# Binder design review: molybdopterin synthase subunit MoaD

The target was MoaD from Gammaproteobacteria, the small sulfur-carrying subunit of molybdopterin synthase.

Target sequence: MKILFFARLKEQLGKEWVEIPDEDCPADVGALRQKLQLVVNAELAESLEDPNVFCAVNQKVVGEKHRLASSDEVAFFPPMTGG

The site lay across the target's strands, including F6, F54 and F77, and nearby loops, notably N58 to V61 and P78 to M80. The binder was a helical protein of 94 residues.

Starting design: SEEELERVKEEVRRILRDFGLSDREIDEIIAEGEEALRELIEEDEEQYARNEPVVFLFYALPALRENAEKYGISPEKLERLKTAFYDLIDRVLQ

Structure prediction before any mutation:
Amino acid sequence: MKILFFARLKEQLGKEWVEIPDEDCPADVGALRQKLQLVVNAELAESLEDPNVFCAVNQKVVGEKHRLASSDEVAFFPPMTGG
Amino acid sequence: SEEELERVKEEVRRILRDFGLSDREIDEIIAEGEEALRELIEEDEEQYARNEPVVFLFYALPALRENAEKYGISPEKLERLKTAFYDLIDRVLQ
Repeated sequence: MKILFFARLKEQLGKEWVEIPDEDCPADVGALRQKLQLVVNAELAESLEDPNVFCAVNQKVVGEKHRLASSDEVAFFPPMTGG
Repeated sequence: SEEELERVKEEVRRILRDFGLSDREIDEIIAEGEEALRELIEEDEEQYARNEPVVFLFYALPALRENAEKYGISPEKLERLKTAFYDLIDRVLQ
């Protein structure tokens, strides 16, 4: 499973994406967000706690209960500053 | 903002035109992105209304993927379009 980060989240990560082994694929986006907080650096982990950081799965914006498959591409975005 | 969303729509038109889509095909993609955005705002206005340009971009891209054969878009061209849209998303979020 490939997880992409955009803008300041990408800068906090230091690269464009991370990969989670297929056998460790979380059940839904909420579980993924929690799992990522344990494996990324503290700065990015804190950013991922912000509920306004939103998620897309396979180029579609989704909510926290969206179920995941190991083949999915997931992306996280910081909230916009309002325009 | 409404102005930022319109600027993003203009950028999408330019990108799609550069990749050879007709004005009609571009209008269809824009319309699908707008409809998806409207539906998401109805579900959760607080989350999606603040991020309109990014949400719009994310739903214009699936419309391209789902209609790639209809528009004559090769898988290689679709990947280049995905990269161009991701670069635009990064600029919008800056």

All structures and binding changes described here were computed, and none was checked by measurement. Each step mutated the parent sequence, meaning the best design up to that point, and was compared with it.

## 1. D90→Y

The D90→Y variant was predicted to lose affinity. In helix 5, the binder's D90 had formed a salt bridge with target K10 and a hydrogen bond to the backbone of target A7. Tyrosine lacks the charge for that bridge, a plausible cause, although the variant could not be reliably placed on the target. D90 stayed.

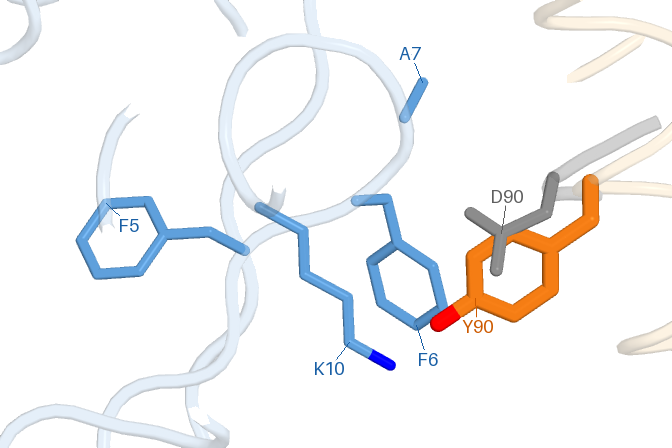
Binder mutation D90→Y beside target F6, A7 and K10, with the old side chain gray, the new one orange and target residues blue. Here and below, any dashes link polar atoms that lie close in one sampled model; the text counts only contacts that most of the models share.

## 2. K9→I and Y59→H

With K9→I and Y59→H, predicted engagement was greatly enhanced. Binder position 9, in helix 1, had no lasting target contact either way. In helix 4, histidine preserved the tyrosine's packing against target K60 and V61 and its hydrogen bond to the V61 backbone. Binder F58 traded target V61 for F6 and A75, while binder Y48 reached target F54. The smaller ring may have let its neighbors settle, but this step could not separate the mutations. Both were carried forward.

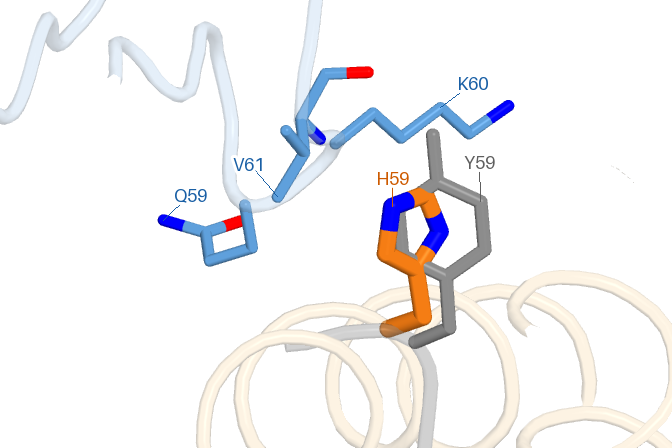
Binder mutation Y59→H with target Q59, K60 and V61.

## 3. Y86→L and I89→E

The Y86→L, I89→E variant showed sharply reduced binding in the model. Both binder residues, in helix 5, had rested against target F6, and Y86 had also touched target L4 and hydrogen-bonded to Q59 and E73. No trustworthy bound arrangement emerged. Either removing the hydroxyl-bearing ring or putting a charge beside a hydrophobic patch could have been responsible. Neither mutation was kept.

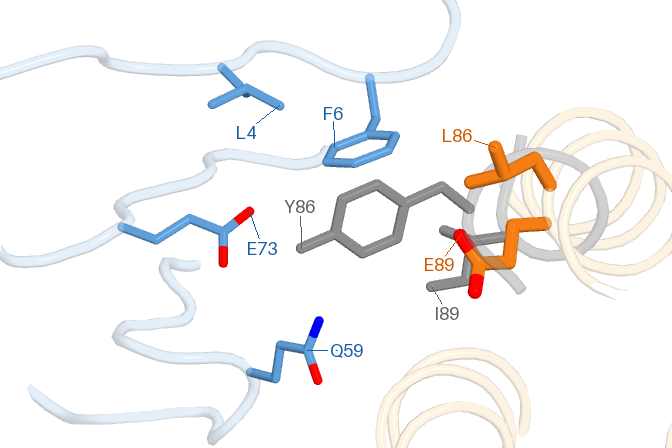
Binder mutations Y86→L and I89→E with target L4, F6, Q59 and E73.

## 4. Y48→V

Y48→V was predicted to cost much of the affinity. From helix 3, the tyrosine had spanned target F54 and V61, whereas valine, probably too short, held neither. Binder Q47 gained a hydrogen bond to the backbone of target P51, but the salt bridge from binder E66 to target K60 disappeared. The parent sequence stood.

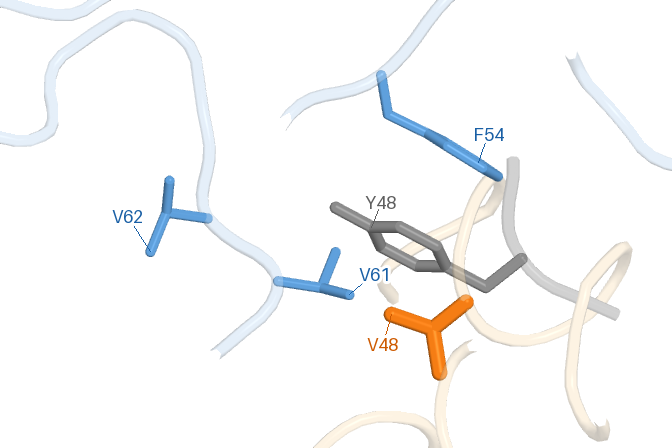
Binder mutation Y48→V with target F54, V61 and V62.

## 5. E28→R

With E28→R, engagement was expected to be preserved. Neither side chain at this helix 2 position made sustained contact with the target, which likely explains why a charge reversal mattered so little. It was not adopted.

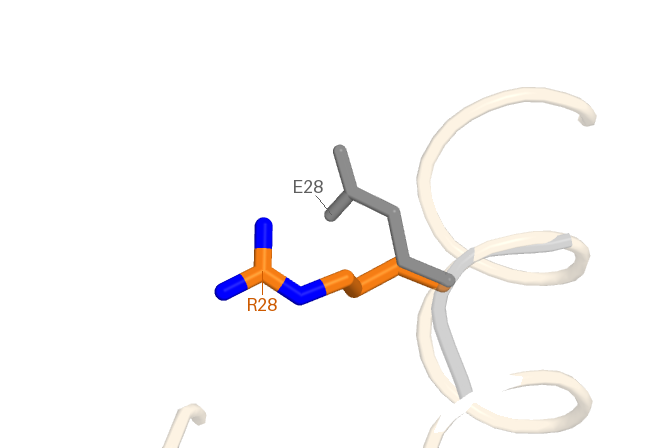
Binder mutation E28→R, with no target residue near enough to draw.

## 6. L93→M

The L93→M variant showed much weaker modelled binding. Near the end of helix 5, leucine had nestled among target A7, F77, P78 and M80. Methionine let go of M80, and elsewhere binder Y48 lost target F54 and binder N51 lost target P79. Leucine's branched shape apparently suited this spot better than a flexible, unbranched chain, and it was retained.

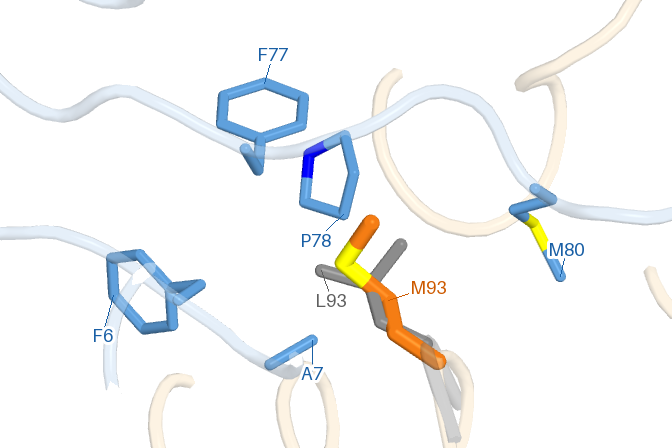
Binder mutation L93→M with target A7, F77, P78 and M80.

## 7. Q47→R and T83→R

The Q47→R, T83→R variant was predicted to gain affinity. In helix 3, R47 still lay against target F54 and added a hydrogen bond to the backbone of target P51, despite approaching the similarly charged target R33. In helix 5, R83 formed a salt bridge with target E16, where threonine had made no regular contact. Either long side chain could have helped, and both entered the parent sequence.

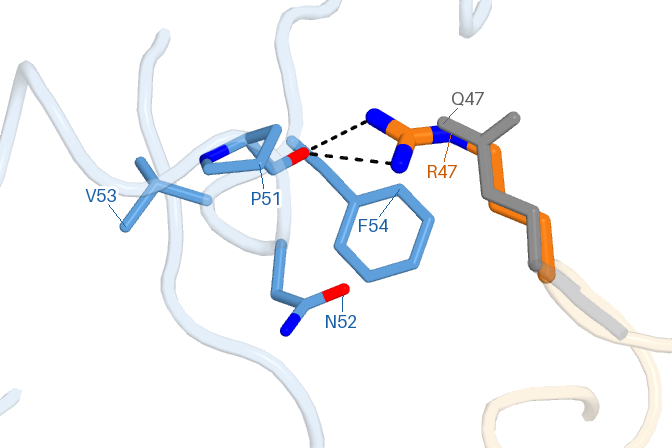
Binder mutation Q47→R with target P51, N52, V53 and F54.

## 8. L61→E

On taking L61→E, the binder was expected to engage far less well. Both side chains, in helix 4, lay against target Q59, and the only contact lost was between binder V55 and target V61. That hardly explains so large a drop, though partly burying a carboxylate may have been costly. Leucine stayed.

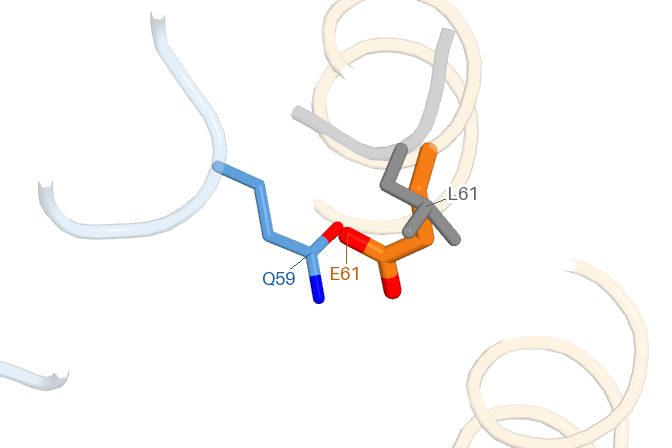
Binder mutation L61→E with target Q59.

## 9. H59→Y

The H59→Y reversion showed greatly reduced computed binding. Tyrosine made the same contacts with target K60 and V61 as histidine, but its neighbors shifted. Binder Y48 and V55 lost target V61, and binder F58 moved from target A75 back to V61. This isolated position 59 and suggested that histidine had driven much of the gain in step 2, probably by leaving room for surrounding side chains. H59 remained.

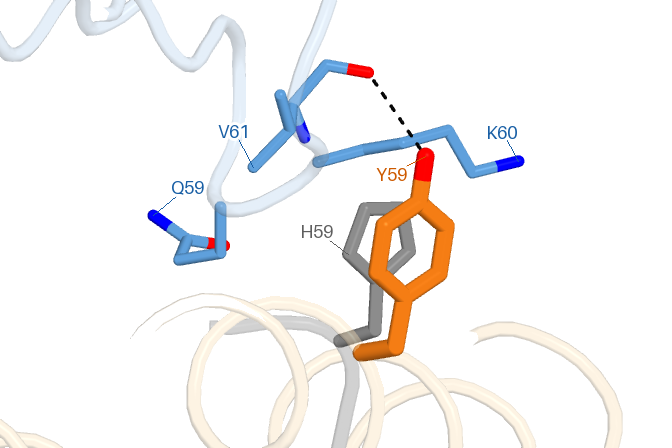
Binder mutation H59→Y with target Q59, K60 and V61.

## 10. F58→L and Y86→L

The F58→L, Y86→L variant was predicted to suffer a large loss of affinity. In helix 4, L58 still touched target A56, Q59 and F77 but no longer reached F6 or A75. Binder L86 kept only target F6, giving up L4 and the hydrogen bonds to Q59 and E73. Leucines probably covered the target's strands too sparsely, though neither mutation could be blamed individually. Both were discarded.

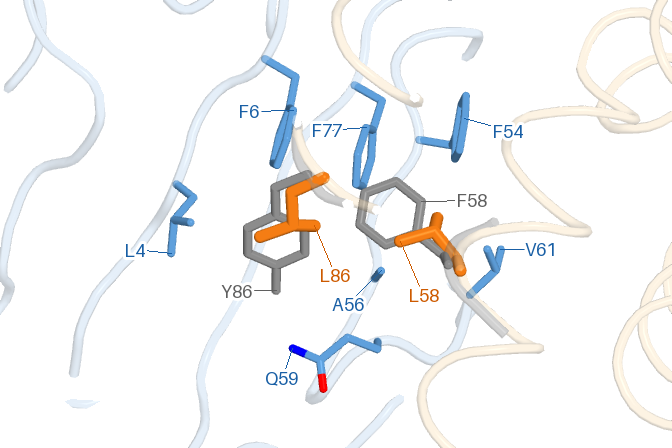
Binder mutations F58→L and Y86→L with target L4, F6, A56, Q59 and F77.

## 11. P62→A

With P62→A, predicted engagement was enhanced. Alanine sat against target Q59 and K60 as proline had, and binder Y86 stopped packing against target Q59, so the contacts offered no clear explanation. Alanine restores a backbone hydrogen-bond donor and may have made helix 4 more regular. It was carried forward.

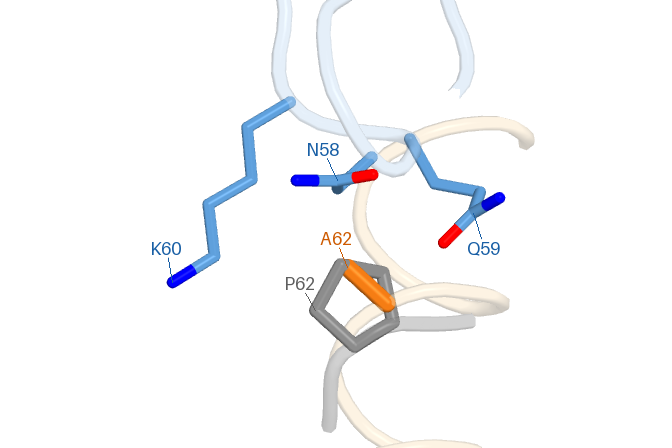
Binder mutation P62→A with target N58, Q59 and K60.

## 12. I89→M and D90→Y

The I89→M, D90→Y variant showed far poorer binding in the prediction. Binder M89 still touched target F6. Y90 leaned on target A7 and K10 and hydrogen-bonded to E11, but the K10 salt bridge and A7 backbone bond were gone. Together with step 1, this suggested that tyrosine could not replace the aspartate's polar pairing. Methionine's share remained unknown, and neither mutation was kept.

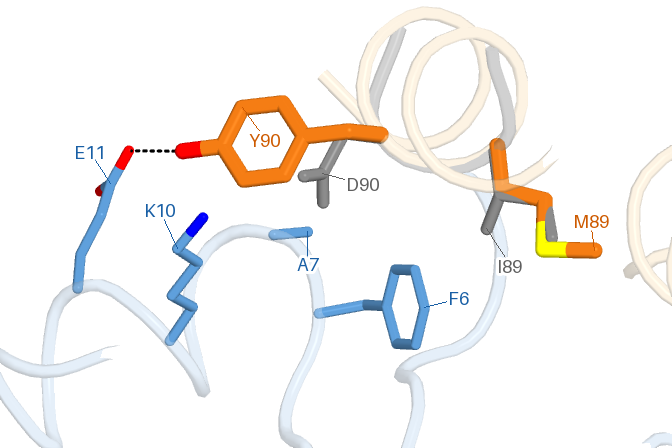
Binder mutations I89→M and D90→Y with target F6, A7, K10 and E11.

## 13. R50→D

The R50→D variant was predicted to keep the affinity of the parent sequence. This binder loop residue had touched G83 at the target's C-terminus, while aspartate only grazed target M80. The contact with the tail evidently contributed little. R50 was left in place.

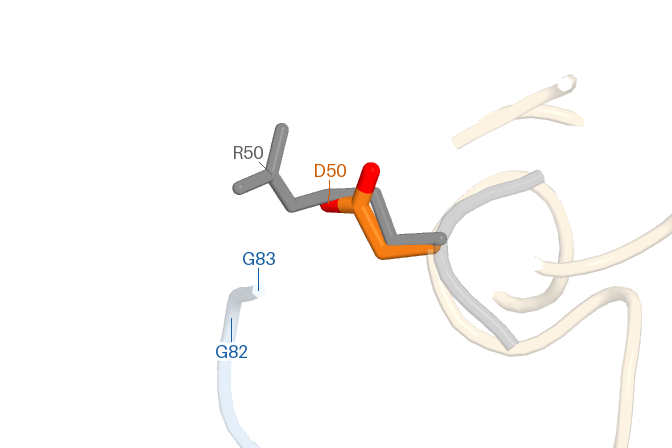
Binder mutation R50→D with target G82 and G83.

## 14. V92→I

With V92→I, engagement was expected to hold steady. Both branched hydrophobic side chains reached target M80 from helix 5, and the extra carbon found no new partner. Valine was retained.

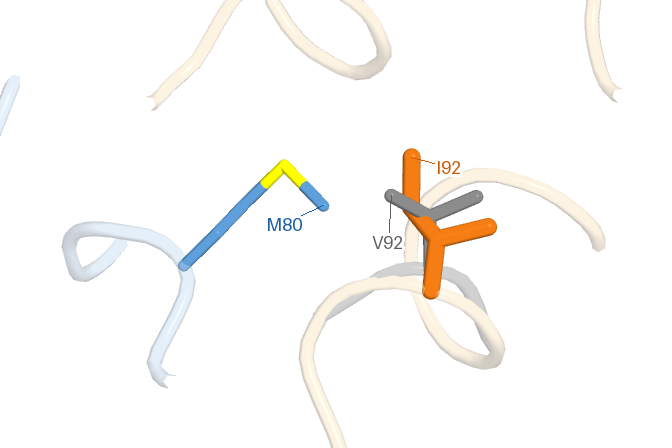
Binder mutation V92→I with target M80.

## 15. R65→T

The R65→T variant showed essentially unchanged modelled binding. From helix 4, arginine had hydrogen-bonded to target Q59 and the backbone of target N58, whereas threonine merely brushed Q59. Those bonds may have been worth little because water could replace them. The parent sequence was unchanged.

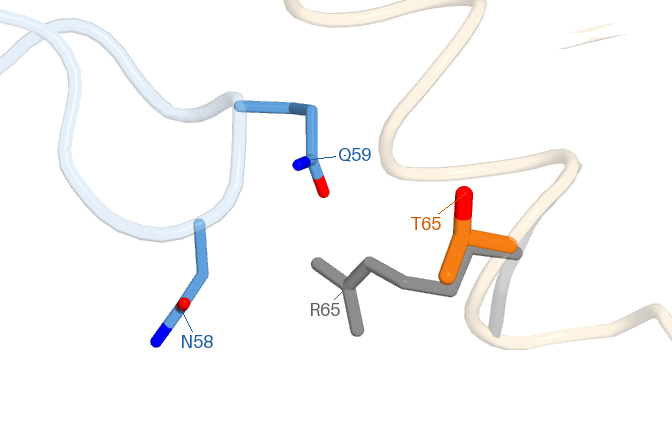
Binder mutation R65→T with target N58 and Q59.

## 16. V54→F and A62→Y

The V54→F, A62→Y variant was predicted to lose affinity heavily. Both mutations enlarged residues in helix 4. The new phenylalanine kept target F77 and M80 and added target F54, while the tyrosine stayed against target Q59 and K60. However, binder E66 lost its salt bridge to target K60, and binder L93 lost target M80. One or both rings may have crowded the interface, and neither was adopted.

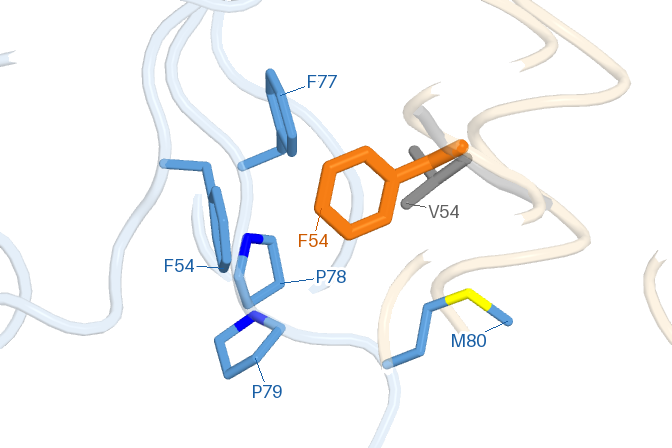
Binder mutation V54→F with target F54, F77, P78, P79 and M80.

## 17. R47→K and R65→S

With R47→K and R65→S, predicted engagement was preserved. Binder K47 still lay against target F54 but lost the bond to the P51 backbone. Binder S65 gave up the bonds to target N58 and Q59, much as threonine had. These hydrogen bonds therefore looked dispensable, but with no gain the arginines stayed.

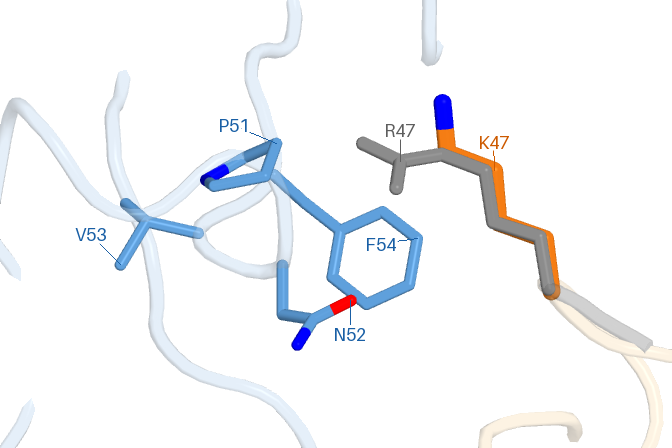
Binder mutation R47→K with target P51, N52, V53 and F54.

## 18. F58→W and R65→S

The F58→W, R65→S variant showed about the same computed binding as the parent sequence. Tryptophan kept all of the phenylalanine's partners and added target V61, while binder V55 lost V61 and binder Y86 lost its bond to target Q59. Binder S65 again only skimmed Q59. The larger ring seemed to fit, with gains offsetting losses. Neither mutation was carried forward.

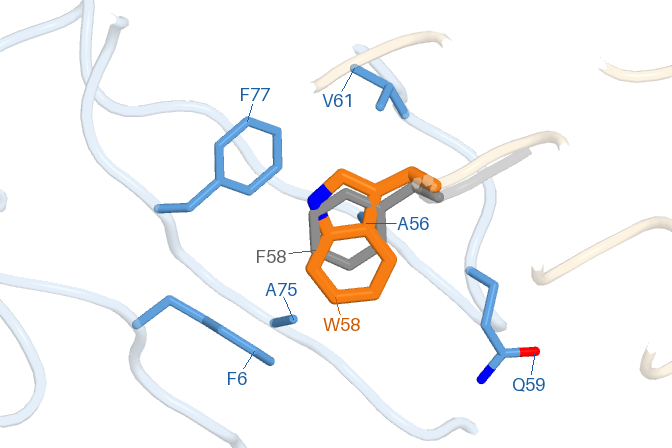
Binder mutation F58→W with target F6, A56, Q59, V61, A75 and F77.

## 19. V55→L

The V55→L variant was predicted to match the parent sequence in affinity. In helix 4, leucine held target V61 and extended to F77, and binder L40 also reached target V61. The added packing brought no evident benefit, perhaps because this patch was already well covered. V55 stayed.

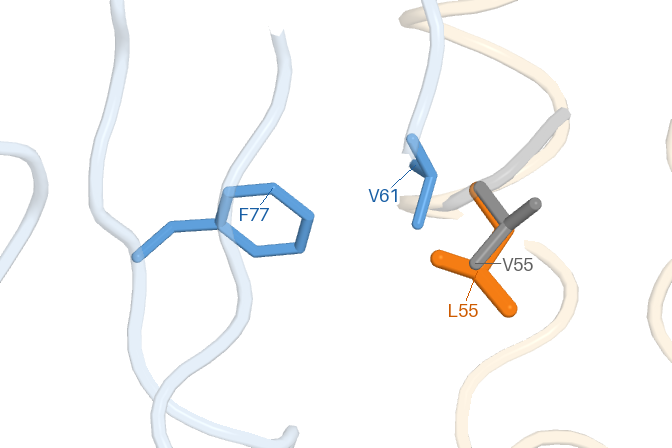
Binder mutation V55→L with target V61 and F77.

## The resulting design

The best design came from step 11 and carried K9→I, Q47→R, Y59→H, P62→A and T83→R. It was predicted to bind far better than the starting design, with a confidently modelled interface.

Final design: SEEELERVIEEVRRILRDFGLSDREIDEIIAEGEEALRELIEEDEERYARNEPVVFLFHALAALRENAEKYGISPEKLERLKRAFYDLIDRVLQ

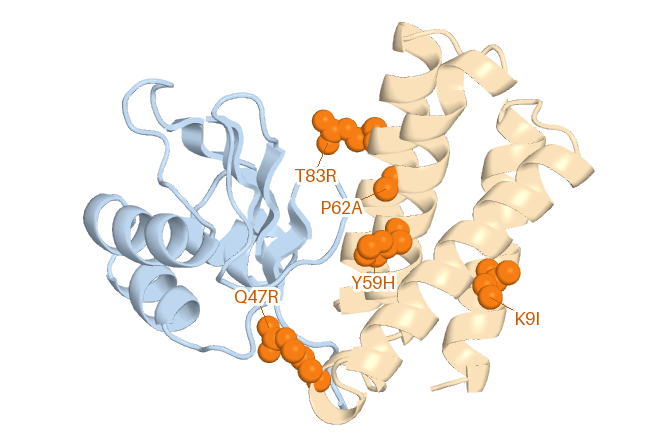
The whole final complex, with the target pale blue, the binder pale orange and side chains differing from the start as orange spheres.

## What this target wants

The predictions favored broad hydrophobic coverage of target F6, F54, V61, F77 and M80. On the binder, that meant an aromatic at 48 long enough to span target F54 and V61, leucine at 93, and leucine rather than an acid at 61. Phenylalanine or tryptophan at 58 and tyrosine at 86 also appeared important, although their replacement by leucine was only tested in combinations.

Against target Q59 to V61, the predictions favored compact binder residues: histidine over tyrosine at 59 and alanine over proline at 62. Among polar contacts, they favored binder D90 paired with target K10. Binder R47 and R83 helped as a pair, with R83 reaching target E16 and lysine apparently acceptable at 47. Binder positions 28, 50, 55, 65 and 92 tolerated the substitutions tried.

The predictions argued against shortening binder Y48, replacing D90 with tyrosine, swapping L93 for methionine, or enlarging 54 and 62 together. Extra contacts alone did not reliably improve predicted binding, so a mutation was best judged by what it did to its neighbors' packing as well as its own.